The target was a bacterial sigma factor, or possibly a single domain of one. Sigma factors direct RNA polymerase to promoters. The binding site lay on helices and presented a mixture of acidic, polar and nonpolar side chains. No experimental measurements were involved: all structures and binding effects below are computational predictions.

Target sequence: MPTLETNRAIDAVWRIESARLIAGLTRMVHDVGLAEELAQDALVAALEQWPASGVPRNPGAWLMTVAKRRVIDLLRRKERLDQKV

Starting binder, a 122-residue nanobody: QVQLQESGGGLVQAGGSLRLSCAKSGRSRYIRGMGWFRQAPGKEREFVAAISLSGGSTNYADSVKGRFTILRDKGMNTAYLQMNSLEPEDTAVYYCAAGLKNSAGEIVYLFWGQGTQVTVSS

Predicted complex (target, then binder):
């Protein structure tokens, strides 16, 4: 089944890439706990998308791109909240 | 990172009991289930028991039904495996695992502990 092979690929990619991904995100947000949550956001996106789209040629870069977008969204939301106070 | 740490393994005589604990730490708003797997030397890792973190429903391998019980503590993010009537065939390294749901609704176990040895002597 395509889903089973994709789940194995996601597991393998996560084992290889998660530490680097989290370290990179930590440098952006200065909060290891938040960086770990953002990395999991990217992992959830892979679980949702890769069965249909296939595993990207550079899965680590794909995960980082998704996680960085979530960082940007978070910072925009925080910025709007601070301005209203 | 989600981190899982098993404890409670050891040596026990056949017919005895052990209780394994698995503490989950780290932020985990996506985790939907926890489970136990085991691996005896020279064999593939096999499913033992799982519990849903939303509804508390449980599932067991046929080989352990009626002897093992999986439990959890909602406030502590801890899963337990109560193992009764242990047999030598239960000897294995026991792994705690936690998983996320995929688009098909299946739990994909992506976070694993280091394992704890359970040895059942006759």
């Amino acid at each position: 089944m395509p889903t089973l092979e994709t789940n194995r690929a996601i597991d393998a990619v996560w084992r290889i890439e998660s530490a680097r991904l989290i370290a990179g995100l930590t440098r952006m947000v200065h909060d290891v706990g938040l960086a770990e949550e953002l990395a999991q956001d990217a992992l959830v996106a892979a679980l949702e998308q890769w069965p249909a789209s296939g595993v990207p040629r550079n899965p680590g870069a794909w995960l980082m791109t998704v996680a960085k977008r979530r960082v940007i969204d978070l910072l925009r939301r925080k910025e709007r909240l601070d301005q209203k106070v | 990172q989600v981190q899982l740490q098993e404890s409670g393994g050891g040596l026990v005589q056949a017919g005895g009991s052990l209780r394994l604990s698995c503490a989950k730490s780290g932020r985990s708003r996506y985790i939907r289930g926890m489970g136990w797997f085991r691996q005896a030397p020279g064999k593939e890792r096999e499913f033992v028991a799982a519990i849903s973190l939303s509804g508390g429903s449980t599932n067991y391998a046929d080989s352990v039904k009626g002897r093992f019980t999986i439990l959890r503590d909602k406030g502590m993010n801890t899963a337990y495996l109560q193992m009764n009537s242990l047999e030598p065939e239960d000897t294995a390294v026991y792994y705690c695992a936690a998983g996320l749901k995929n688009s098909a609704g299946e739990i994909v176990y992506l976070f694993w502990g280091q394992g704890t040895q359970v040895t059942v002597s006759s």

Residues are numbered sequentially along each chain, not by an antibody scheme. Initially, the binder's CDR1 loop faced target E37, Q40, D41 and V44, while its CDR3 loop met target N7, D11, W14, L43 and L47. Binder framework residue Q1 lay against target I22 and made a backbone hydrogen bond with E36. Each step applied one or more swaps to the best design so far and was compared with it.

## Step 1: Position 100

L100->V, in CDR3, was predicted to be deleterious. The leucine had packed against target L43 and L47, whereas the variant could not be placed on the target with confidence. Valine is shorter and branches nearer the backbone, so it may have fallen short of this nonpolar pair. L100 was retained.

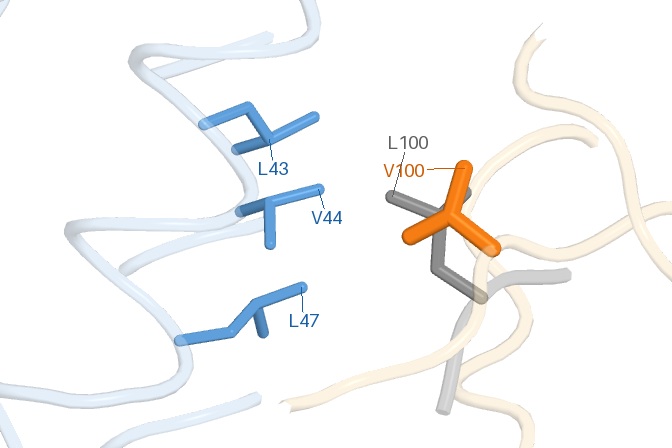
L100->V near target L43, V44 and L47, with the old side chain in gray, the new one in orange and target residues in blue. Only one of the repeated predictions is pictured each time, with dashes for its possible hydrogen bonds; the text goes by what most predictions agree on, which may be fewer bonds.

## Step 2: Position 30

Y30->H, in CDR1, was expected to enhance affinity, and the variant became the best design so far. Like tyrosine, histidine packed against target Q40 and V44 and hydrogen-bonded to D41, although it no longer packed against D41. Elsewhere, binder N102 gained contact with target L47, and binder R27 stopped packing against E37. The smaller ring may have fitted more easily while preserving the polar bond.

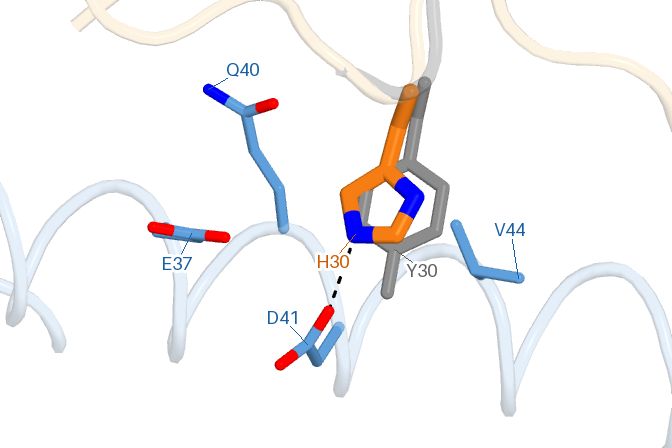
Y30->H beside target E37, Q40, D41 and V44.

## Step 3: Position 27

R27->T, in CDR1, was predicted to be neutral. Arginine had contacted target G33 and formed a salt bridge with E37. Threonine instead packed against E36 and E37 and hydrogen-bonded to E36, while the backbone hydrogen bond with Q40 persisted. The new contacts apparently offset the lost charge pair. The best design so far kept R27.

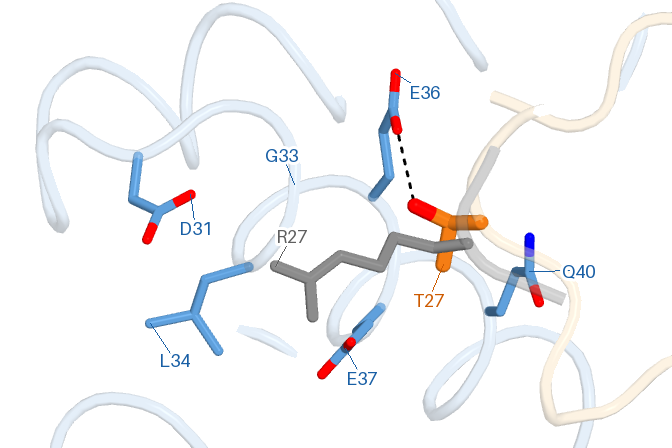
R27->T with target G33, E36, E37 and Q40.

## Step 4: Position 30

With H30->F, predicted binding was weaker. Phenylalanine packed against target Q40, D41 and V44 but could not hydrogen-bond to D41. Binder R29 also lost its salt bridge with D41 and its packing against E37, although binder R27 regained packing there. Tyrosine and histidine had both offered D41 a polar partner, which suggested that a ring alone was insufficient. H30 stayed.

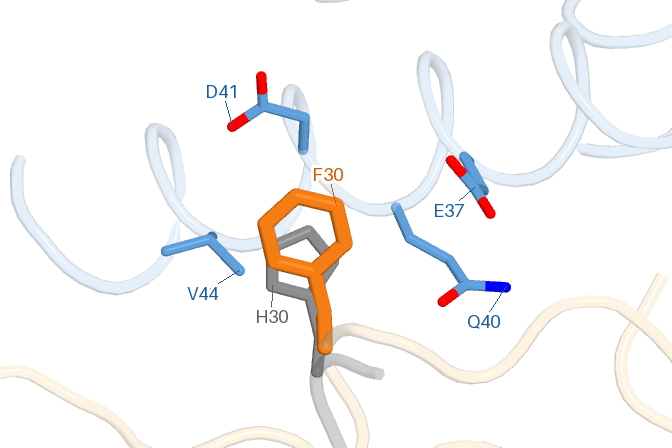
H30->F beside target E37, Q40, D41 and V44.

## Step 5: Position 102

The predicted effect of N102->M, in CDR3, was negative, and the swap was dropped. Asparagine had rested against target L47, a seemingly reasonable partner for methionine, yet no reliable complex was obtained. The earlier contact did not explain this result.

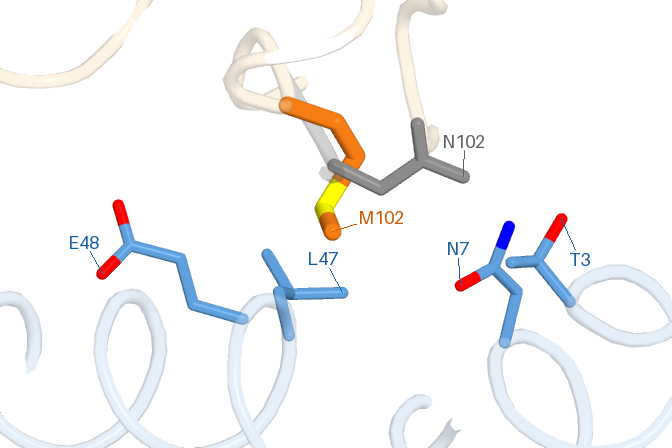
N102->M near target T3, N7, L47 and E48.

## Step 6: Position 110

L110->K, in CDR3, was expected to reduce affinity sharply. Leucine had packed against target D11 and L43, and the lysine variant had no dependable binding orientation. Although lysine could in principle pair with D11, placing a charge against L43 probably cost more than any such pairing returned. L110 was kept.

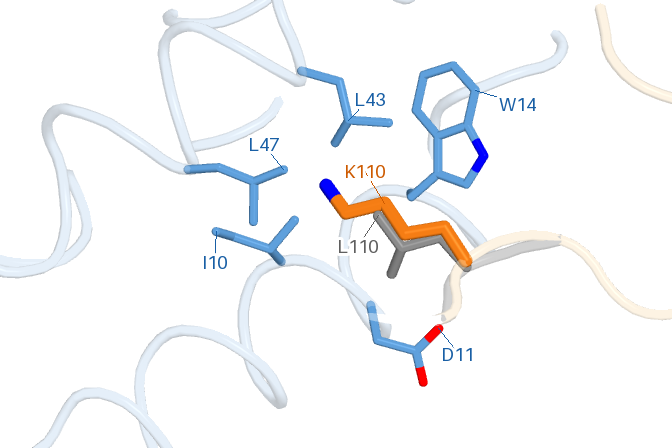
L110->K laid onto the earlier design's pose, with target I10, D11, W14, L43 and L47.

## Step 7: Position 110

L110->Q was far inferior by the score and was discarded. The modelled complex was again uncertain, leaving no trustworthy replacement for leucine's contacts with target D11 and L43. Because glutamine is uncharged, lysine's charge was unlikely to be the whole problem; the position appeared to need nonpolar packing.

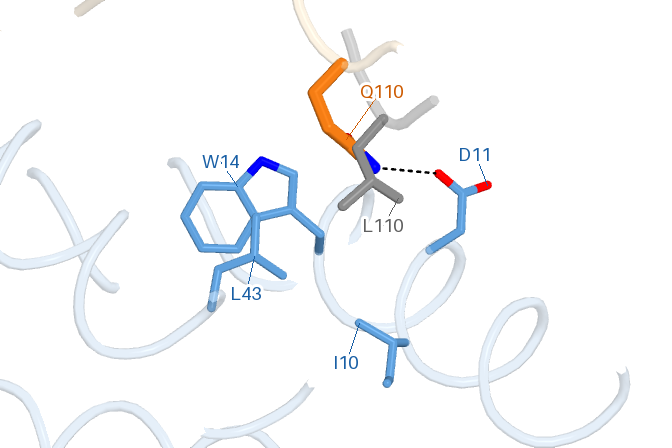
L110->Q among target I10, D11, W14 and L43.

## Step 8: Positions 29, 106, 108 and 111

Together, R29->S, E106->S, V108->S and F111->L were predicted to be strongly deleterious, and none was carried forward. Binder R29 had formed salt bridges with target E37 and D41. In CDR3, V108 had packed against target N7 and L47, F111 had met W14 and Q40, and E106 had only grazed T3 and N7. The variant could not be positioned reliably. Losing both charge pairing and nonpolar bulk was a plausible cause, but the individual effects could not be separated.

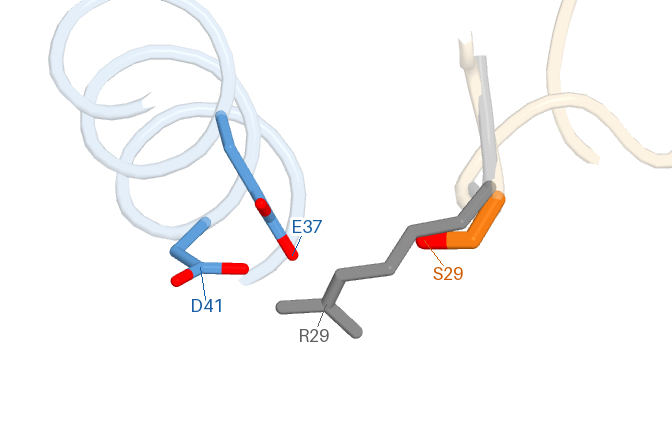
R29->S laid onto the earlier design's pose, with target E37 and D41.

## Step 9: Position 110

For L110->Y, predicted binding was much weaker, so leucine remained. No credible complex emerged to show how tyrosine would meet target D11 and L43. Its ring offers nonpolar surface but is bulkier and carries a hydroxyl. Taken with lysine and glutamine, the result suggested a snug site suited to a medium-sized aliphatic side chain.

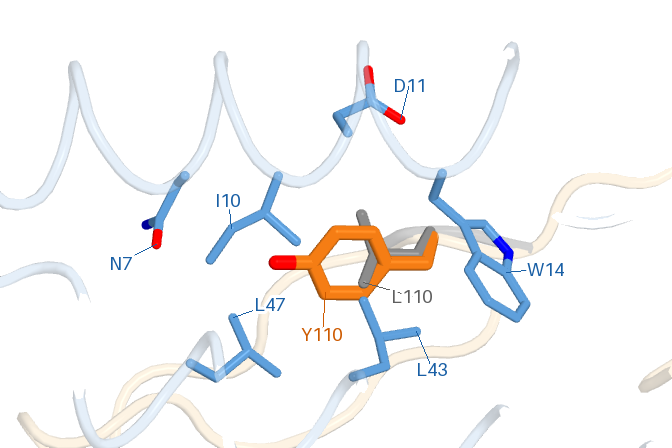
L110->Y laid onto the earlier design's pose, with target N7, I10, D11, W14, L43 and L47.

## Step 10: Position 103

S103->I, in CDR3, was predicted to be strongly beneficial and gave a new best design so far. Serine had only brushed target L47, E48 and P51, whereas isoleucine packed against T3, E48 and P51. Neighboring binder N102 also gained a hydrogen bond to target N7. The larger, branched side chain probably covered surface that serine had left unused, and may have steadied the loop.

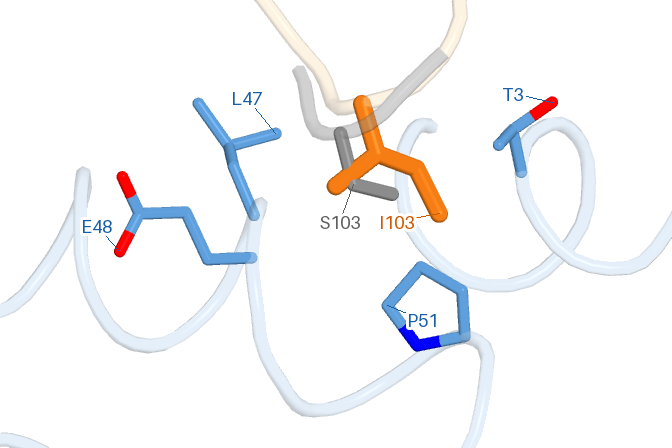
S103->I with target T3, L47, E48 and P51.

## Step 11: Position 103

I103->A was expected to reduce affinity substantially. Packing against target T3, E48 and P51 gave way to marginal contact with L47 and E48. Alanine thus resembled serine, implying that isoleucine's advantage came from its size and shape rather than from removal of a hydroxyl. I103 was retained.

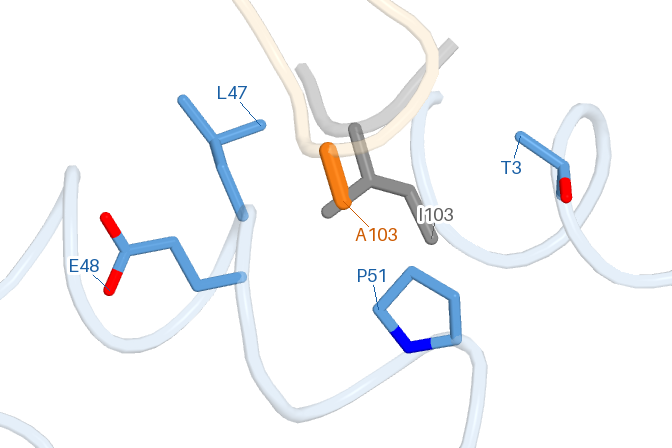
I103->A with target T3, L47, E48 and P51.

## Step 12: Positions 27, 52, 55 and 101

The combination of R27->T, S52->I, G55->S and K101->L had a positive predicted effect, and all four swaps entered the best design so far. T27 again traded the salt bridge with target E37 for a hydrogen bond to E36, packing against both glutamates. Binder positions 52 and 55, in CDR2, had no persistent target contact before or after, and position 101, in CDR3, remained only lightly in touch with target L47. Binder I103 lost its packing against target E48, as did L110 against D11.

These contacts did not account for the improvement. R27->T alone had been neutral in an earlier background, and no single swap could be credited.

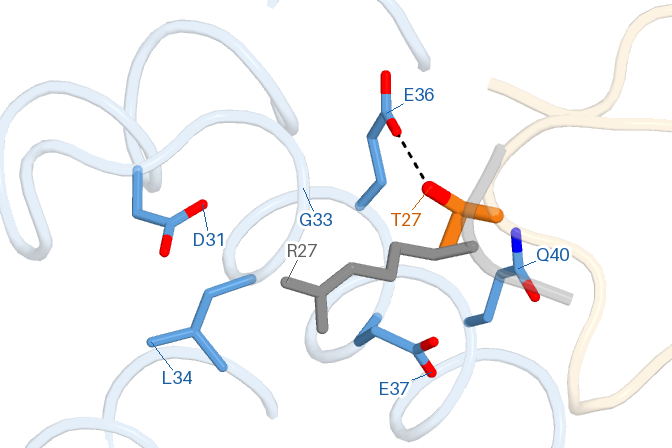
R27->T with target G33, E36, E37 and Q40.

## Step 13: Position 103

I103->M was inferior by the score and was not adopted. Isoleucine had packed against target T3 and P51, while methionine packed only against E48. Nonpolar bulk was therefore probably not enough: the compact, branched isoleucine seemed to fit between T3 and P51 better than a flexible, linear chain.

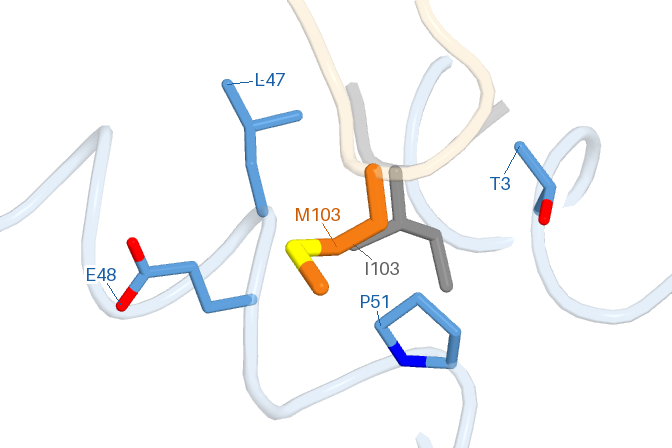
I103->M with target T3, L47, E48 and P51.

## Step 14: Positions 27, 30, 103 and 104

T27->R, H30->F, I103->S and A104->S were jointly expected to reduce affinity greatly, and the set was rejected. The variant's placement was unresolved. It removed the side chains that had hydrogen-bonded to target E36 and D41 and packed against T3 and P51; binder A104 had merely skimmed T3. The earlier single swaps made positions 30 and 103 the likeliest contributors, although this step isolated neither.

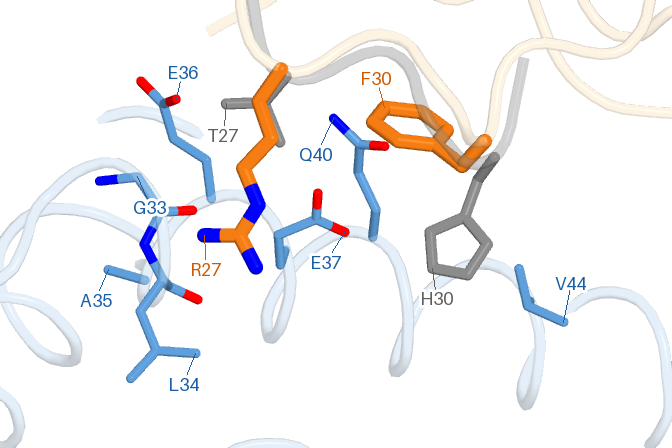
T27->R and H30->F laid onto the earlier design's pose, near target G33, E36, E37, Q40 and V44.

## Step 15: Positions 29, 101, 103 and 111

With R29->M, L101->E, I103->L and F111->R, predicted binding was far weaker, and the best design so far was unchanged. No convincing complex was obtained. Methionine could not reproduce R29's salt bridges with target E37 and D41, and arginine replaced the ring that had packed against target W14. Glutamate added negative charge near target L47, and leucine altered the branching that had met T3 and P51. Any of these could have contributed.

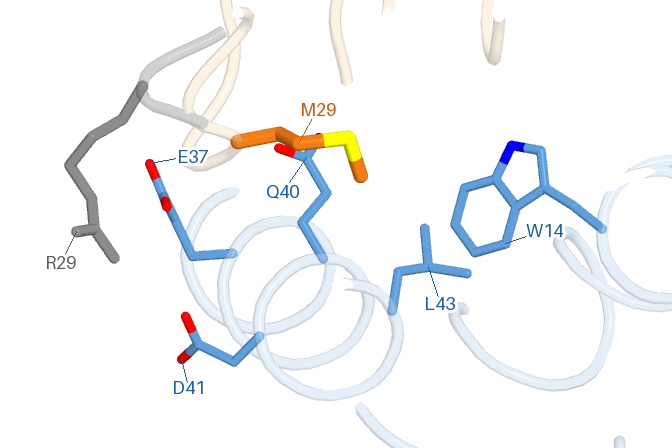
R29->M laid onto the earlier design's pose, near target E37, Q40 and D41.

## Step 16: Positions 30, 100, 102 and 108

H30->Y, L100->Y, N102->Q and V108->L were together predicted to be highly deleterious and were not kept. Binder H30 had hydrogen-bonded to target D41, L100 had packed against L43 and L47, and N102 and V108 had both engaged N7. Every swap enlarged a contacting side chain, so crowding was possible, but the variant's binding geometry was too uncertain to confirm it. Only the choice between tyrosine and histidine at position 30 had been tested alone.

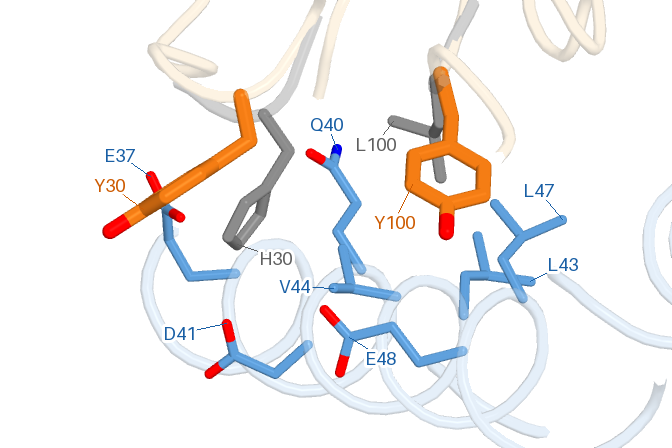
H30->Y and L100->Y laid onto the earlier design's pose, near target Q40, D41, L43, V44 and L47.

## The resulting design

The best design overall came from step 12 and carried R27->T, Y30->H, S52->I, G55->S, K101->L and S103->I. Its predicted binding was much stronger than that of the starting nanobody, and its interface was modelled with confidence.

Final sequence: QVQLQESGGGLVQAGGSLRLSCAKSGTSRHIRGMGWFRQAPGKEREFVAAIILSSGSTNYADSVKGRFTILRDKGMNTAYLQMNSLEPEDTAVYYCAAGLLNIAGEIVYLFWGQGTQVTVSS

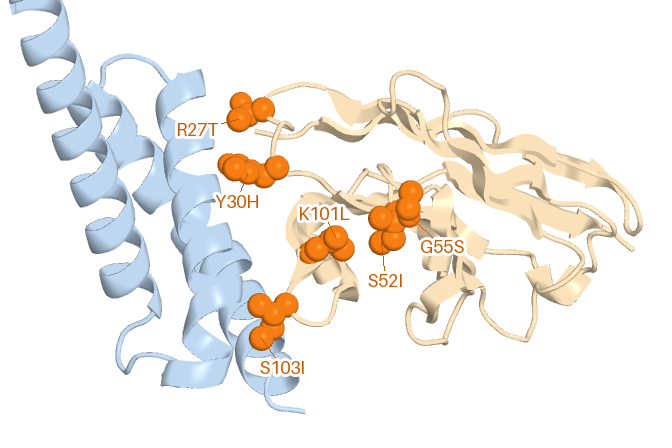
The final complex, with the target in pale blue, the binder in pale orange and side chains that differ from the start as orange spheres.

## What the predictions favored at this site

Against the target's acidic stretch, the predictions favored polar partners in CDR1. Binder position 30 was best served by histidine, a small ring that hydrogen-bonded to target D41 while packing against Q40 and V44. Position 27 accepted either arginine or threonine. R29 formed salt bridges with target E37 and D41, although it was only ever replaced alongside other residues.

Against the nonpolar surface, they favored closely fitting side chains in CDR3: L100 on target L43 and L47, L110 on target I10, W14 and L43, and I103 on target T3 and P51. Isoleucine at 103 gave the largest predicted gain. Binder N102 supplied a hydrogen bond to target N7. V108 against N7, F111 against W14, and Q1 against I22 and E36 completed the interface, but their individual importance was not tested.

The predictions disfavored shortening L100 to valine, placing charged, polar or bulky aromatic residues at 110, and using small side chains at 103. They also disfavored methionine at 102 or 103, and a ring at position 30 that could not hydrogen-bond to target D41.